An aspartate lies in a strand of the target, a GGDEF domain-containing protein from Limosilactobacillus, offering a binder both backbone hydrogen bonds and a negative charge beside a largely nonpolar surface. The starting design is an 88-residue minibinder. All structures and binding outcomes here come from computation, not measurement.

Target: LFLAICHSEKKNEQKIKLLEKESERDYLTGLLNYRALSQEINRLANNNEIHNIVIGALDIDHFKKINDTYGHFVGNEVLKYFSTVFREQIHSAFPKHGYVYRFGGEEFTIVVSKHSLEEVYQLLQSIEKLFNLKCQF

Starting design: MSELAKALGDRFRPSSGGIRIVIVSIESEESVREILEAVIKNFGAKSPDEAMERIEEEIEEDPDGAPLYILVKLLAELLKALEEKEKR

Predicted starting complex, target first:
């Protein structure tokens, strides 16, 4: 009985941690979700941390056509691949200052602090080239 | 987008290709207002909500508006939060 109670409590703690992660993370891609983005927007405002912020909005061109042509499984693989490339590139270029969110379907957002618009733009252009090279449709 | 690019200058960088991108830089609450006002004016709207409705209507015929819709929504949330902080 004691071991069963301890096991049950441990299992509940793991479930709670998983639910908390799912509330902040997109299940398909592992990126931060819109709830996390909205929380960050409010944090920036409340703490007056809006000096030197770059906000980017992005989506995958022709994503509906990809789903219509190749099916949702392929579309999901494209989303996962795109998400991996974005997170890796953004975190590598802007450690501790760059974050990637999935806004919705094929839509993404980045928030970058302490880096210029030009720095972010140049990185995004390089990411676009990497994506086009690997996902020619 | 040309008129919006002129109004925002270095704060606005549209892209072309397989990924549609709109990015802006923010330095202050005033820069958030300036960006939103430029978008609202570009769509002949009176508010961020109306501008988003106009952008949404254009997405069905011209999908290049999707990143701009997202940006307006986020900046409107940011401005609202900043203004509510000032009241407190």
């Amino acid at each position: 009985l004691f071991l069963a109670i301890c096991h049950s409590e441990k299992k509940n703690e793991q479930k709670i941690k998983l639910l908390e992660k799912e509330s902040e993370r997109d299940y398909l891609t592992g990126l931060l979700n819109y709830r996390a983005l909205s929380q960050e927007i409010n944090r920036l405002a409340n703490n007056n941390e809006i000096h030197n912020i770059v906000i980017g909005a992005l989506d995958i061109d022709h994503f509906k056509k990809i789903n219509d042509t190749y099916g949702h499984f392929v579309g999901n693989e494209v989303l996962k691949y795109f998400s991996t490339v974005f997170r890796e590139q953004i975190h590598s270029a802007f450690p501790k200052h760059g974050y990637v969110y999935r806004f919705g379907g094929e839509e993404f957002t980045i928030v970058v602090s302490k880096h210029s618009l030009e720095e972010v733009y140049q990185l995004l252009q390089s990411i676009e080239k990497l994506f086009n090279l690997k996902c020619q449709f | 987008m040309s008129e919006l690019a002129k109004a925002l200058g270095d704060r606005f960088r549209p892209s072309s290709g397989g990924i549609r991108i709109v990015i802006v830089s923010i330095e202050s609450e005033e820069s958030v207002r300036e960006i939103l006002e430029a978008v609202i004016k570009n769509f002949g709207a009176k508010s961020p909500d109306e501008a988003m409705e106009r952008i949404e209507e254009e997405i069905e015929e011209d999908p290049d508006g999707a990143p701009l819709y997202i940006l307006v929504k986020l900046l409107a949330e940011l401005l609202k939060a900043l203004e509510e902080k000032e009241k407190r």

The aspartate is the target's Asp59. The binder's second strand pairs with the target backbone from there to Asn52, with binder Arg20 forming a salt bridge to Asp59. The binder's fourth helix covers the target's Ile55 and Ala57 and runs along the target helix bearing Tyr34 and Ile41. Each mutant is built on the running best, initially the starting design, and all edits are to the binder.

## Mutant 1

With valine in place of Ile21, methionine in place of Ile26 and lysine in place of Arg88, predicted binding is worse than that of the running best. In the second strand, Val21 still touches target Leu58 but no longer reaches Leu124, while Met26 adds packing on target Ile53. Lys88 loses a faint contact with target Asn46. Poorer nonpolar filling at 21 may contribute.

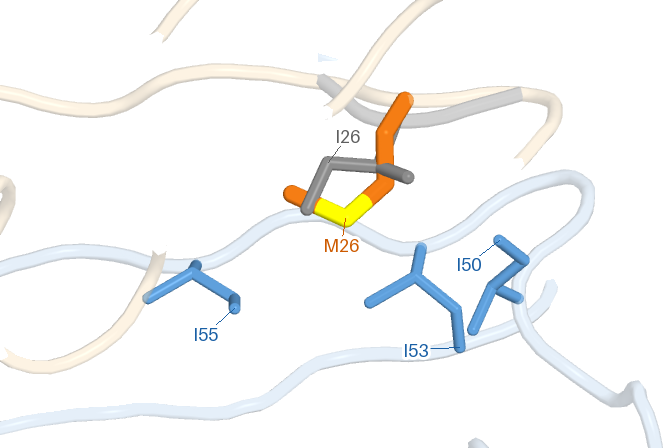
Methionine in place of Ile26 near target Ile50, Ile53 and Ile55, with the old side chain gray, the new one orange and target residues blue. In every panel, a dashed line is a polar contact in that particular model; some don't hold up in repeat predictions, and the text doesn't count them.

## Mutant 2

With tyrosine in place of Asp10, phenylalanine in place of Leu75 and arginine in place of Glu77, modelled binding appears diminished. On the helix, Phe75 settles against target Ile55, and Arg77 keeps the hydrogen bond to target Tyr34 while adding Ser38. Tyr10 makes no lasting contact, and nearby binder Arg13 loses its salt bridge to target Glu118. Such indirect losses may outweigh the gains.

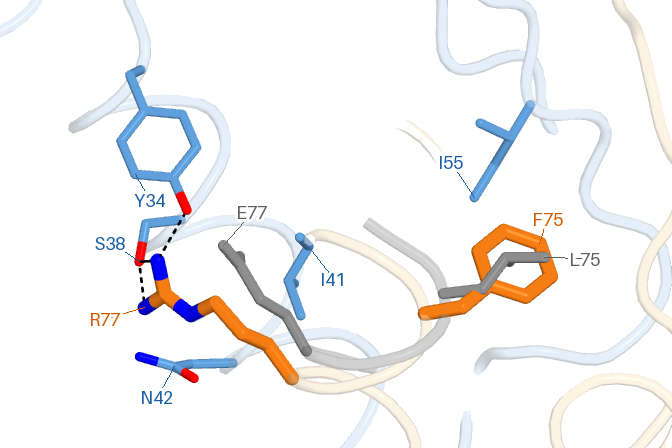
Arginine in place of Glu77 and phenylalanine in place of Leu75, with target Tyr34, Ser38 and Ile55.

## Mutant 3

Given tryptophan in place of Val22, arginine in place of Ser25 and lysine in place of Glu27, the binder is expected to lose affinity. Trp22 only preserves the backbone bond to target Ala57. Arg25 gains target Asn52 and Val54, and Lys27 trades a bond to Asn52 for one to His51. Binder Ile26 slips off target Ile55, suggesting that the strand seats these larger side chains poorly.

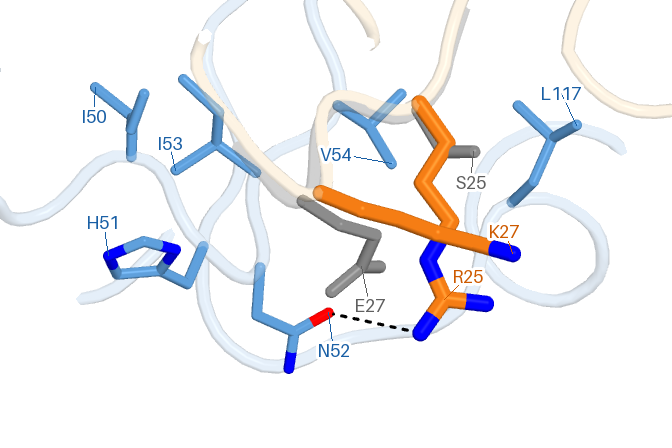
Arginine in place of Ser25 and lysine in place of Glu27, with target His51, Asn52, Val54 and Leu117.

## Mutant 4

Predicted affinity after histidine in place of Ile21, tryptophan in place of Val24 and asparagine in place of Arg88: sharply reduced. His21 still meets target Leu58 and Leu124, but puts a polar ring against nonpolar side chains. Trp24 retains the backbone bond to target Ile55 without gaining packing, and Asn88 is free of the target. Buried polarity or excess bulk could be responsible.

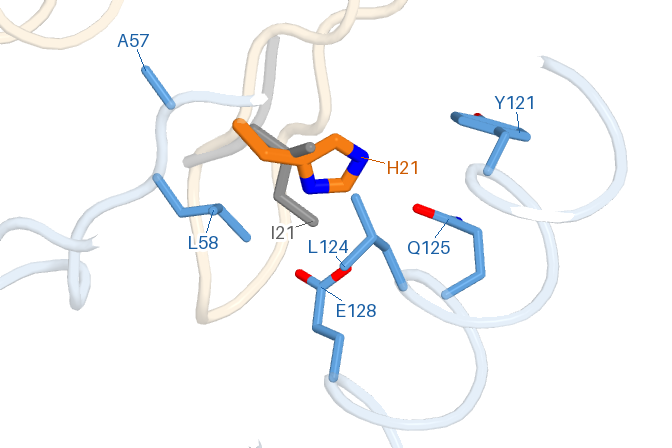
Histidine in place of Ile21, with target Leu58, Tyr121 and Leu124.

## Mutant 5

The variant with proline in place of Arg20, arginine in place of Pro67 and phenylalanine in place of Arg88 is predicted to bind less strongly. Proline has neither an amide hydrogen nor a charge, and position 20 loses both its backbone pairing and its salt bridge with target Asp59. Binder Gly18 also releases target Asp61. Arg67 supplies a new bridge to Asp59 from the helix, apparently too little to compensate. Phe88 finds no partner.

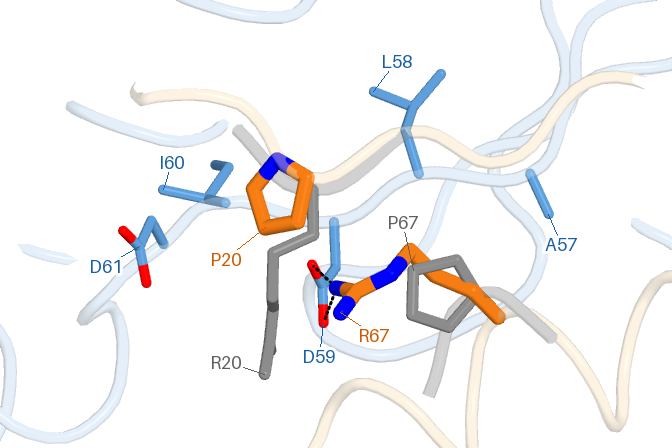
Proline in place of Arg20 and arginine in place of Pro67, with target Ala57, Asp59 and Asp61.

## Mutant 6

With leucine in place of both Ile19 and Ile70, and valine in place of Leu74, computed binding is on par with the running best. Leu19, in the strand, exchanges target Leu58 for Ile60 and gains a backbone bond to Glu128. On the helix, Leu70 gives up target Glu107, and Val74 trades Thr109 for Ile55. These patches seem to accept similar aliphatic shapes. The starting design remains the running best.

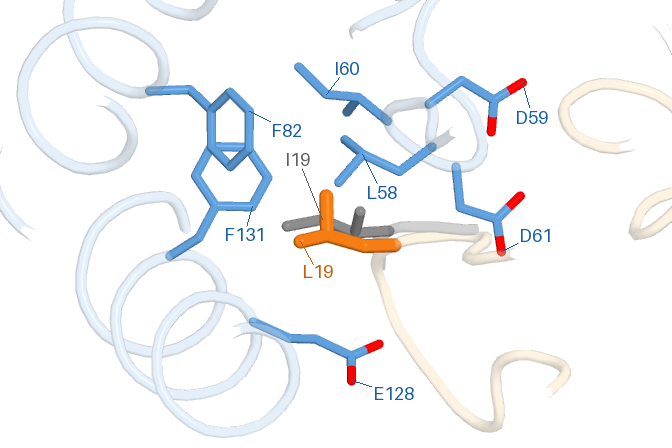
Leucine in place of Ile19, with target Leu58, Ile60, Phe82 and Glu128.

## Mutant 7

With alanine in place of Ile26, glycine in place of Ala66 and tyrosine in place of Arg88, binding appears weaker in the model. Ala26 loses the packing on target Ile55 and the backbone bond to Asn52, whereas Gly66 and Tyr88 shed only marginal contacts. A methyl group may be too small to anchor this end of the strand.

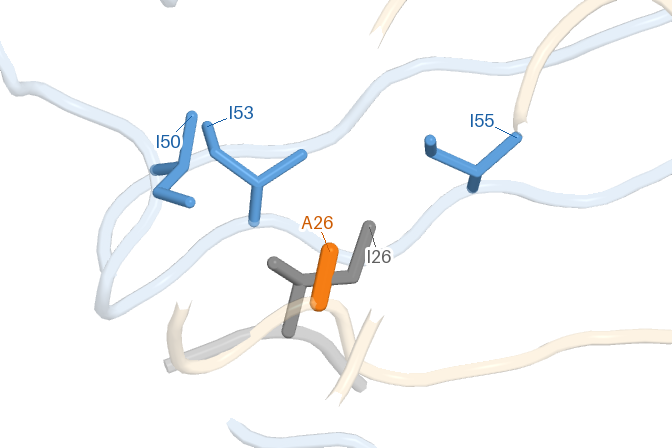
Alanine in place of Ile26, with target Ile50, Ile53 and Ile55.

## Mutant 8

Given isoleucine in place of Arg11, threonine in place of Ser16 and alanine in place of Val24, the binder is expected to roughly match the running best in affinity. The loop positions 11 and 16 hardly engage the target. Ala24 keeps the backbone bond to target Ile55, which needs no large side chain. The edits are not retained.

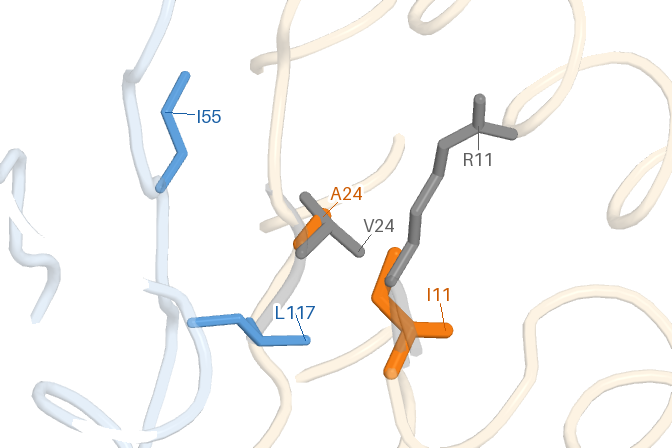
Alanine in place of Val24 and isoleucine in place of Arg11, with target Ile55 and Leu117.

## Mutant 9

Predicted affinity after tryptophan in place of Glu77, tyrosine in place of Leu78 and phenylalanine in place of Ala81: greatly reduced. All three rings press on target Ile41, and Tyr78 also reaches Ile50 and Ile55. Yet binder Leu74 leaves target Leu37, and binder Leu82 leaves Ala45. The added bulk probably props the helices apart.

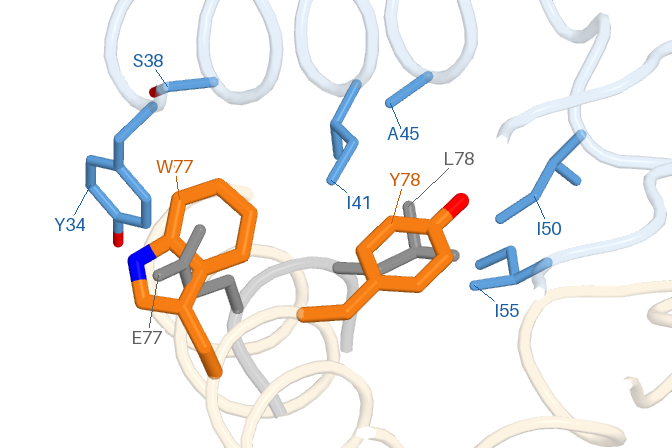
Tyrosine in place of Leu78 and tryptophan in place of Glu77, with target Tyr34, Ile41, Ile50 and Ile55.

## Mutant 10

The variant with valine in place of Pro14, leucine in place of Ile19 and asparagine in place of Pro67 is predicted to bind more strongly. Asn67 keeps contact with target Ala57 and hydrogen-bonds to the backbone of Leu58, which proline's side chain cannot do. Leu19 again reaches target Ile60 and Glu128. Val14 only grazes target Tyr121, but neighboring binder Ser15 now packs there and bonds to Gln125. Binder Arg20 adds a bridge to target Asp61. No edit can be credited alone, and all three enter the new running best.

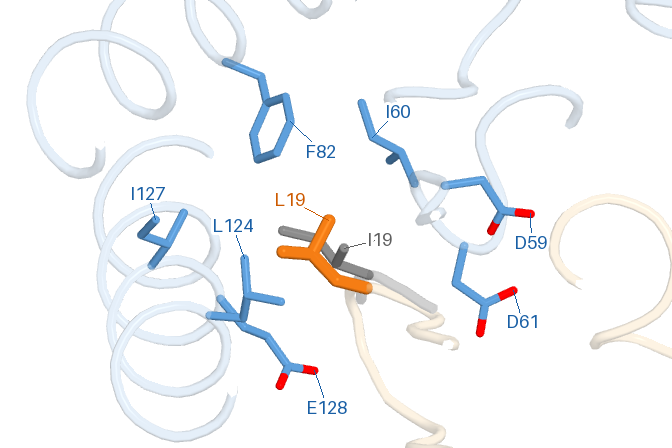
Leucine in place of Ile19, with target Ile60, Phe82 and Glu128.

## Mutant 11

With asparagine in place of both Arg11 and Lys73, and aspartate in place of Asn67, predicted binding is worse than that of the running best. Asp67 loses the bond to target Leu58 and brings a negative charge close to Asp59, so repulsion is a likely factor. Asn73 also loosens the packing on target Tyr34, while position 11 stays peripheral.

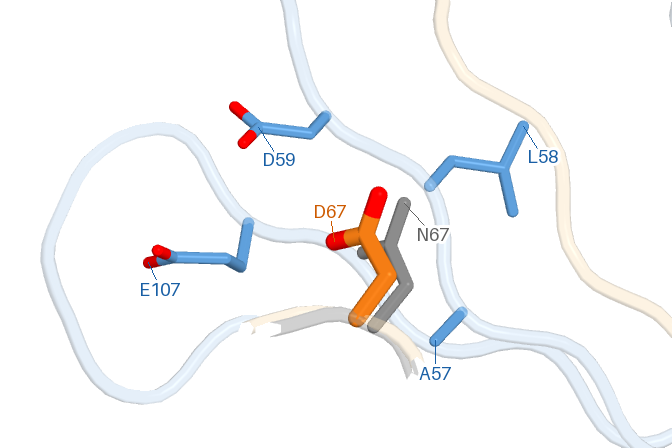
Aspartate in place of Asn67, with target Ala57, Leu58 and Asp59.

## Mutant 12

With leucine in place of both Arg11 and Arg13, and valine in place of Ile70, modelled binding appears essentially unaffected. Leu13 forfeits the bridge to target Glu118 but still lies on Leu117 and Tyr121, so that charge pair seems dispensable here. Val70 exchanges target Glu107 for Phe103, and Leu11 remains marginal. The running best stands.

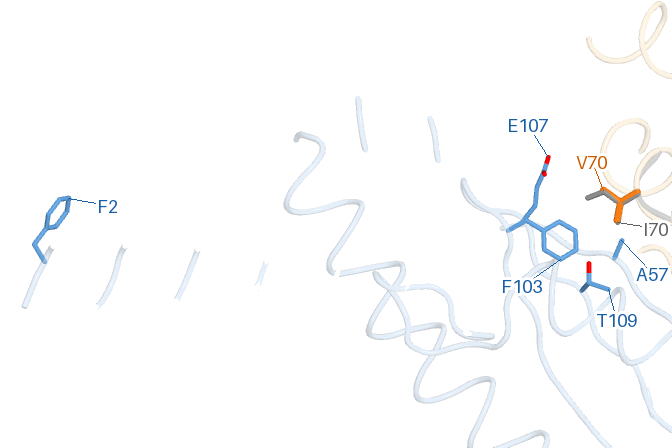
Valine in place of Ile70, with target Ala57, Phe103 and Glu107.

## Mutant 13

Given isoleucine in place of Phe12, valine in place of Leu71 and glutamine in place of Glu77, the binder is expected to gain affinity. Gln77, whose amide both donates and accepts hydrogen bonds, leaves target Tyr34 to bond with Ser38 and Asn42 and rest on Ile41. The smaller Val71 moves from target Ile55 to Gly56, and Ile12 stays peripheral. Binder Ile23 now reaches target Val120 and Leu124, and binder Val24 packs on Ile55, suggesting closer seating. This becomes the running best.

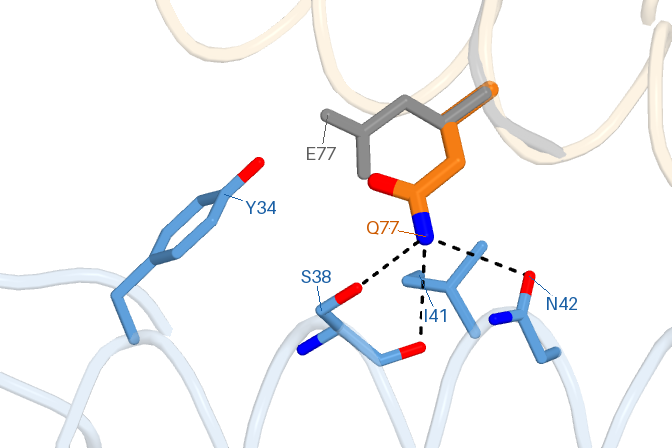
Glutamine in place of Glu77, with target Ser38, Ile41 and Asn42.

## Mutant 14

Predicted affinity after isoleucine in place of Val71, phenylalanine in place of Lys73 and glutamate in place of Gln77: about unchanged. Glu77 loses the bonds to target Ser38 and Asn42, but Ile71 spreads across target Ile55, Gly56 and Ala57, and Phe73 packs on Tyr34. Nonpolar gains may offset the polar loss, so glutamine is not indispensable. These edits are not kept.

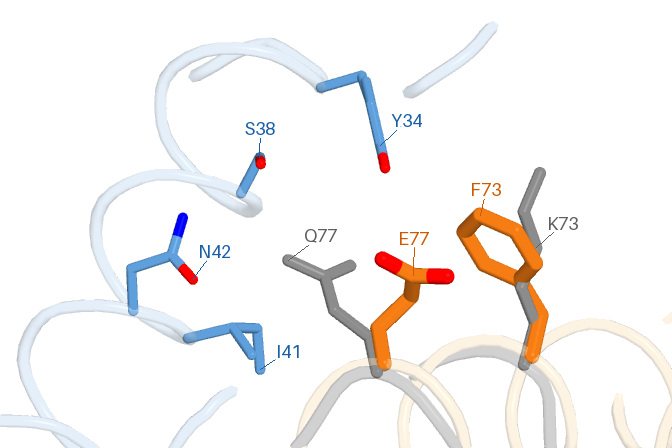
Glutamate in place of Gln77 and phenylalanine in place of Lys73, with target Tyr34, Ser38 and Asn42.

## Mutant 15

The variant with histidine in place of both Arg11 and Arg88, and alanine in place of Arg20, is predicted to bind less strongly. Ala20 preserves backbone pairing with target Asp59 but loses the salt bridges to Asp59 and Asp61. Together with the proline result, this suggests that the charge matters. However, His88 also drops the hydrogen bond that Arg88 makes to target Asn46 in the running best. His11 changes little.

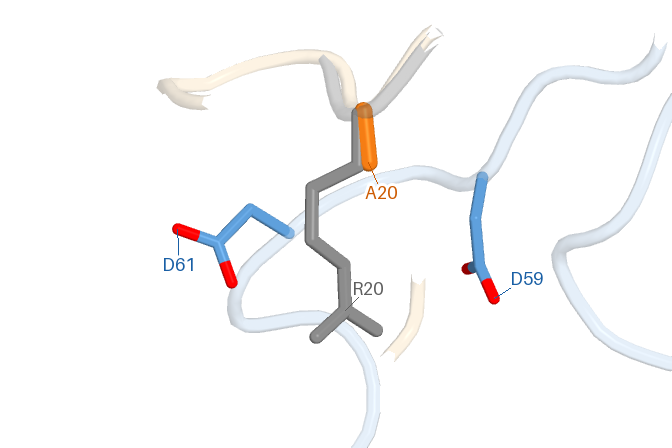
Alanine in place of Arg20, with target Asp59 and Asp61.

## Mutant 16

With valine in place of Ile26, glycine in place of Ala81 and alanine in place of Lys85, computed binding is on par with the running best. Val26 keeps its backbone bonds to target Asn52 and Ile53 and packs on Ile50 instead of Ile55. Gly81 remains marginal, and Ala85 gives up a bond to target Asn46 at no evident net cost. The running best is unchanged.

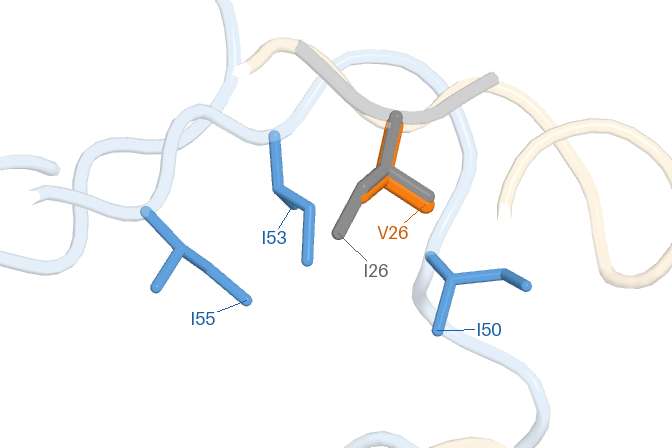
Valine in place of Ile26, with target Ile50, Ile53 and Ile55.

## What the target asks of a binder

The best design overall is mutant 13, with a confidently predicted interface and better predicted binding than the start. It carries Ile12, Val14, Leu19, Asn67, Val71 and Gln77.

Final design: MSELAKALGDRIRVSSGGLRIVIVSIESEESVREILEAVIKNFGAKSPDEAMERIEEEIEEDPDGANLYIVVKLLAQLLKALEEKEKR

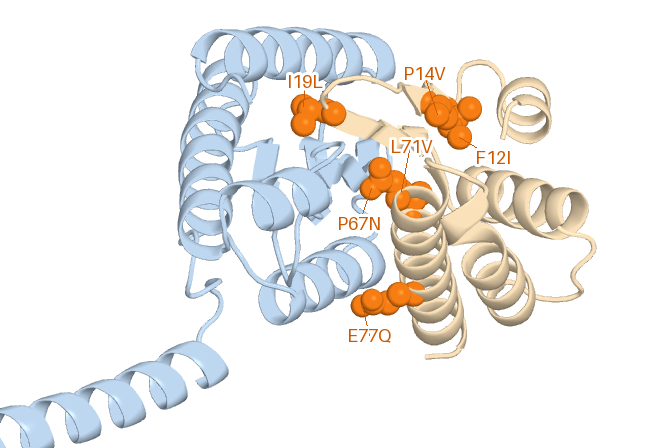
The final complex, with the target pale blue, the binder pale orange and side chains that differ from the start as orange spheres.

Because edits come in groups, preferences at single positions are inferences. The predictions favor an unbroken binder strand, paired through positions 20, 22, 24 and 26, with arginine at 20 facing the target's Asp59 and Asp61. They favor aliphatic side chains at 19, 21 and 23 against the target surface around Phe82 and Leu124, and isoleucine or valine at 26.

On the binder's helix, they favor a neutral amide at 67 beside the backbone of target Leu58, and moderate aliphatic residues at 70, 71, 74 and 78. Glutamine suits 77, although glutamate serves alongside added packing nearby. Arginine at 88 is worth keeping, since every mutant replacing it scores lower, though always with strand edits as well.

The predictions disfavor proline or alanine at 20, a negative charge at 67, histidine at 21, tryptophan at 22 or 24, and clustered aromatic rings against the target's Ile41.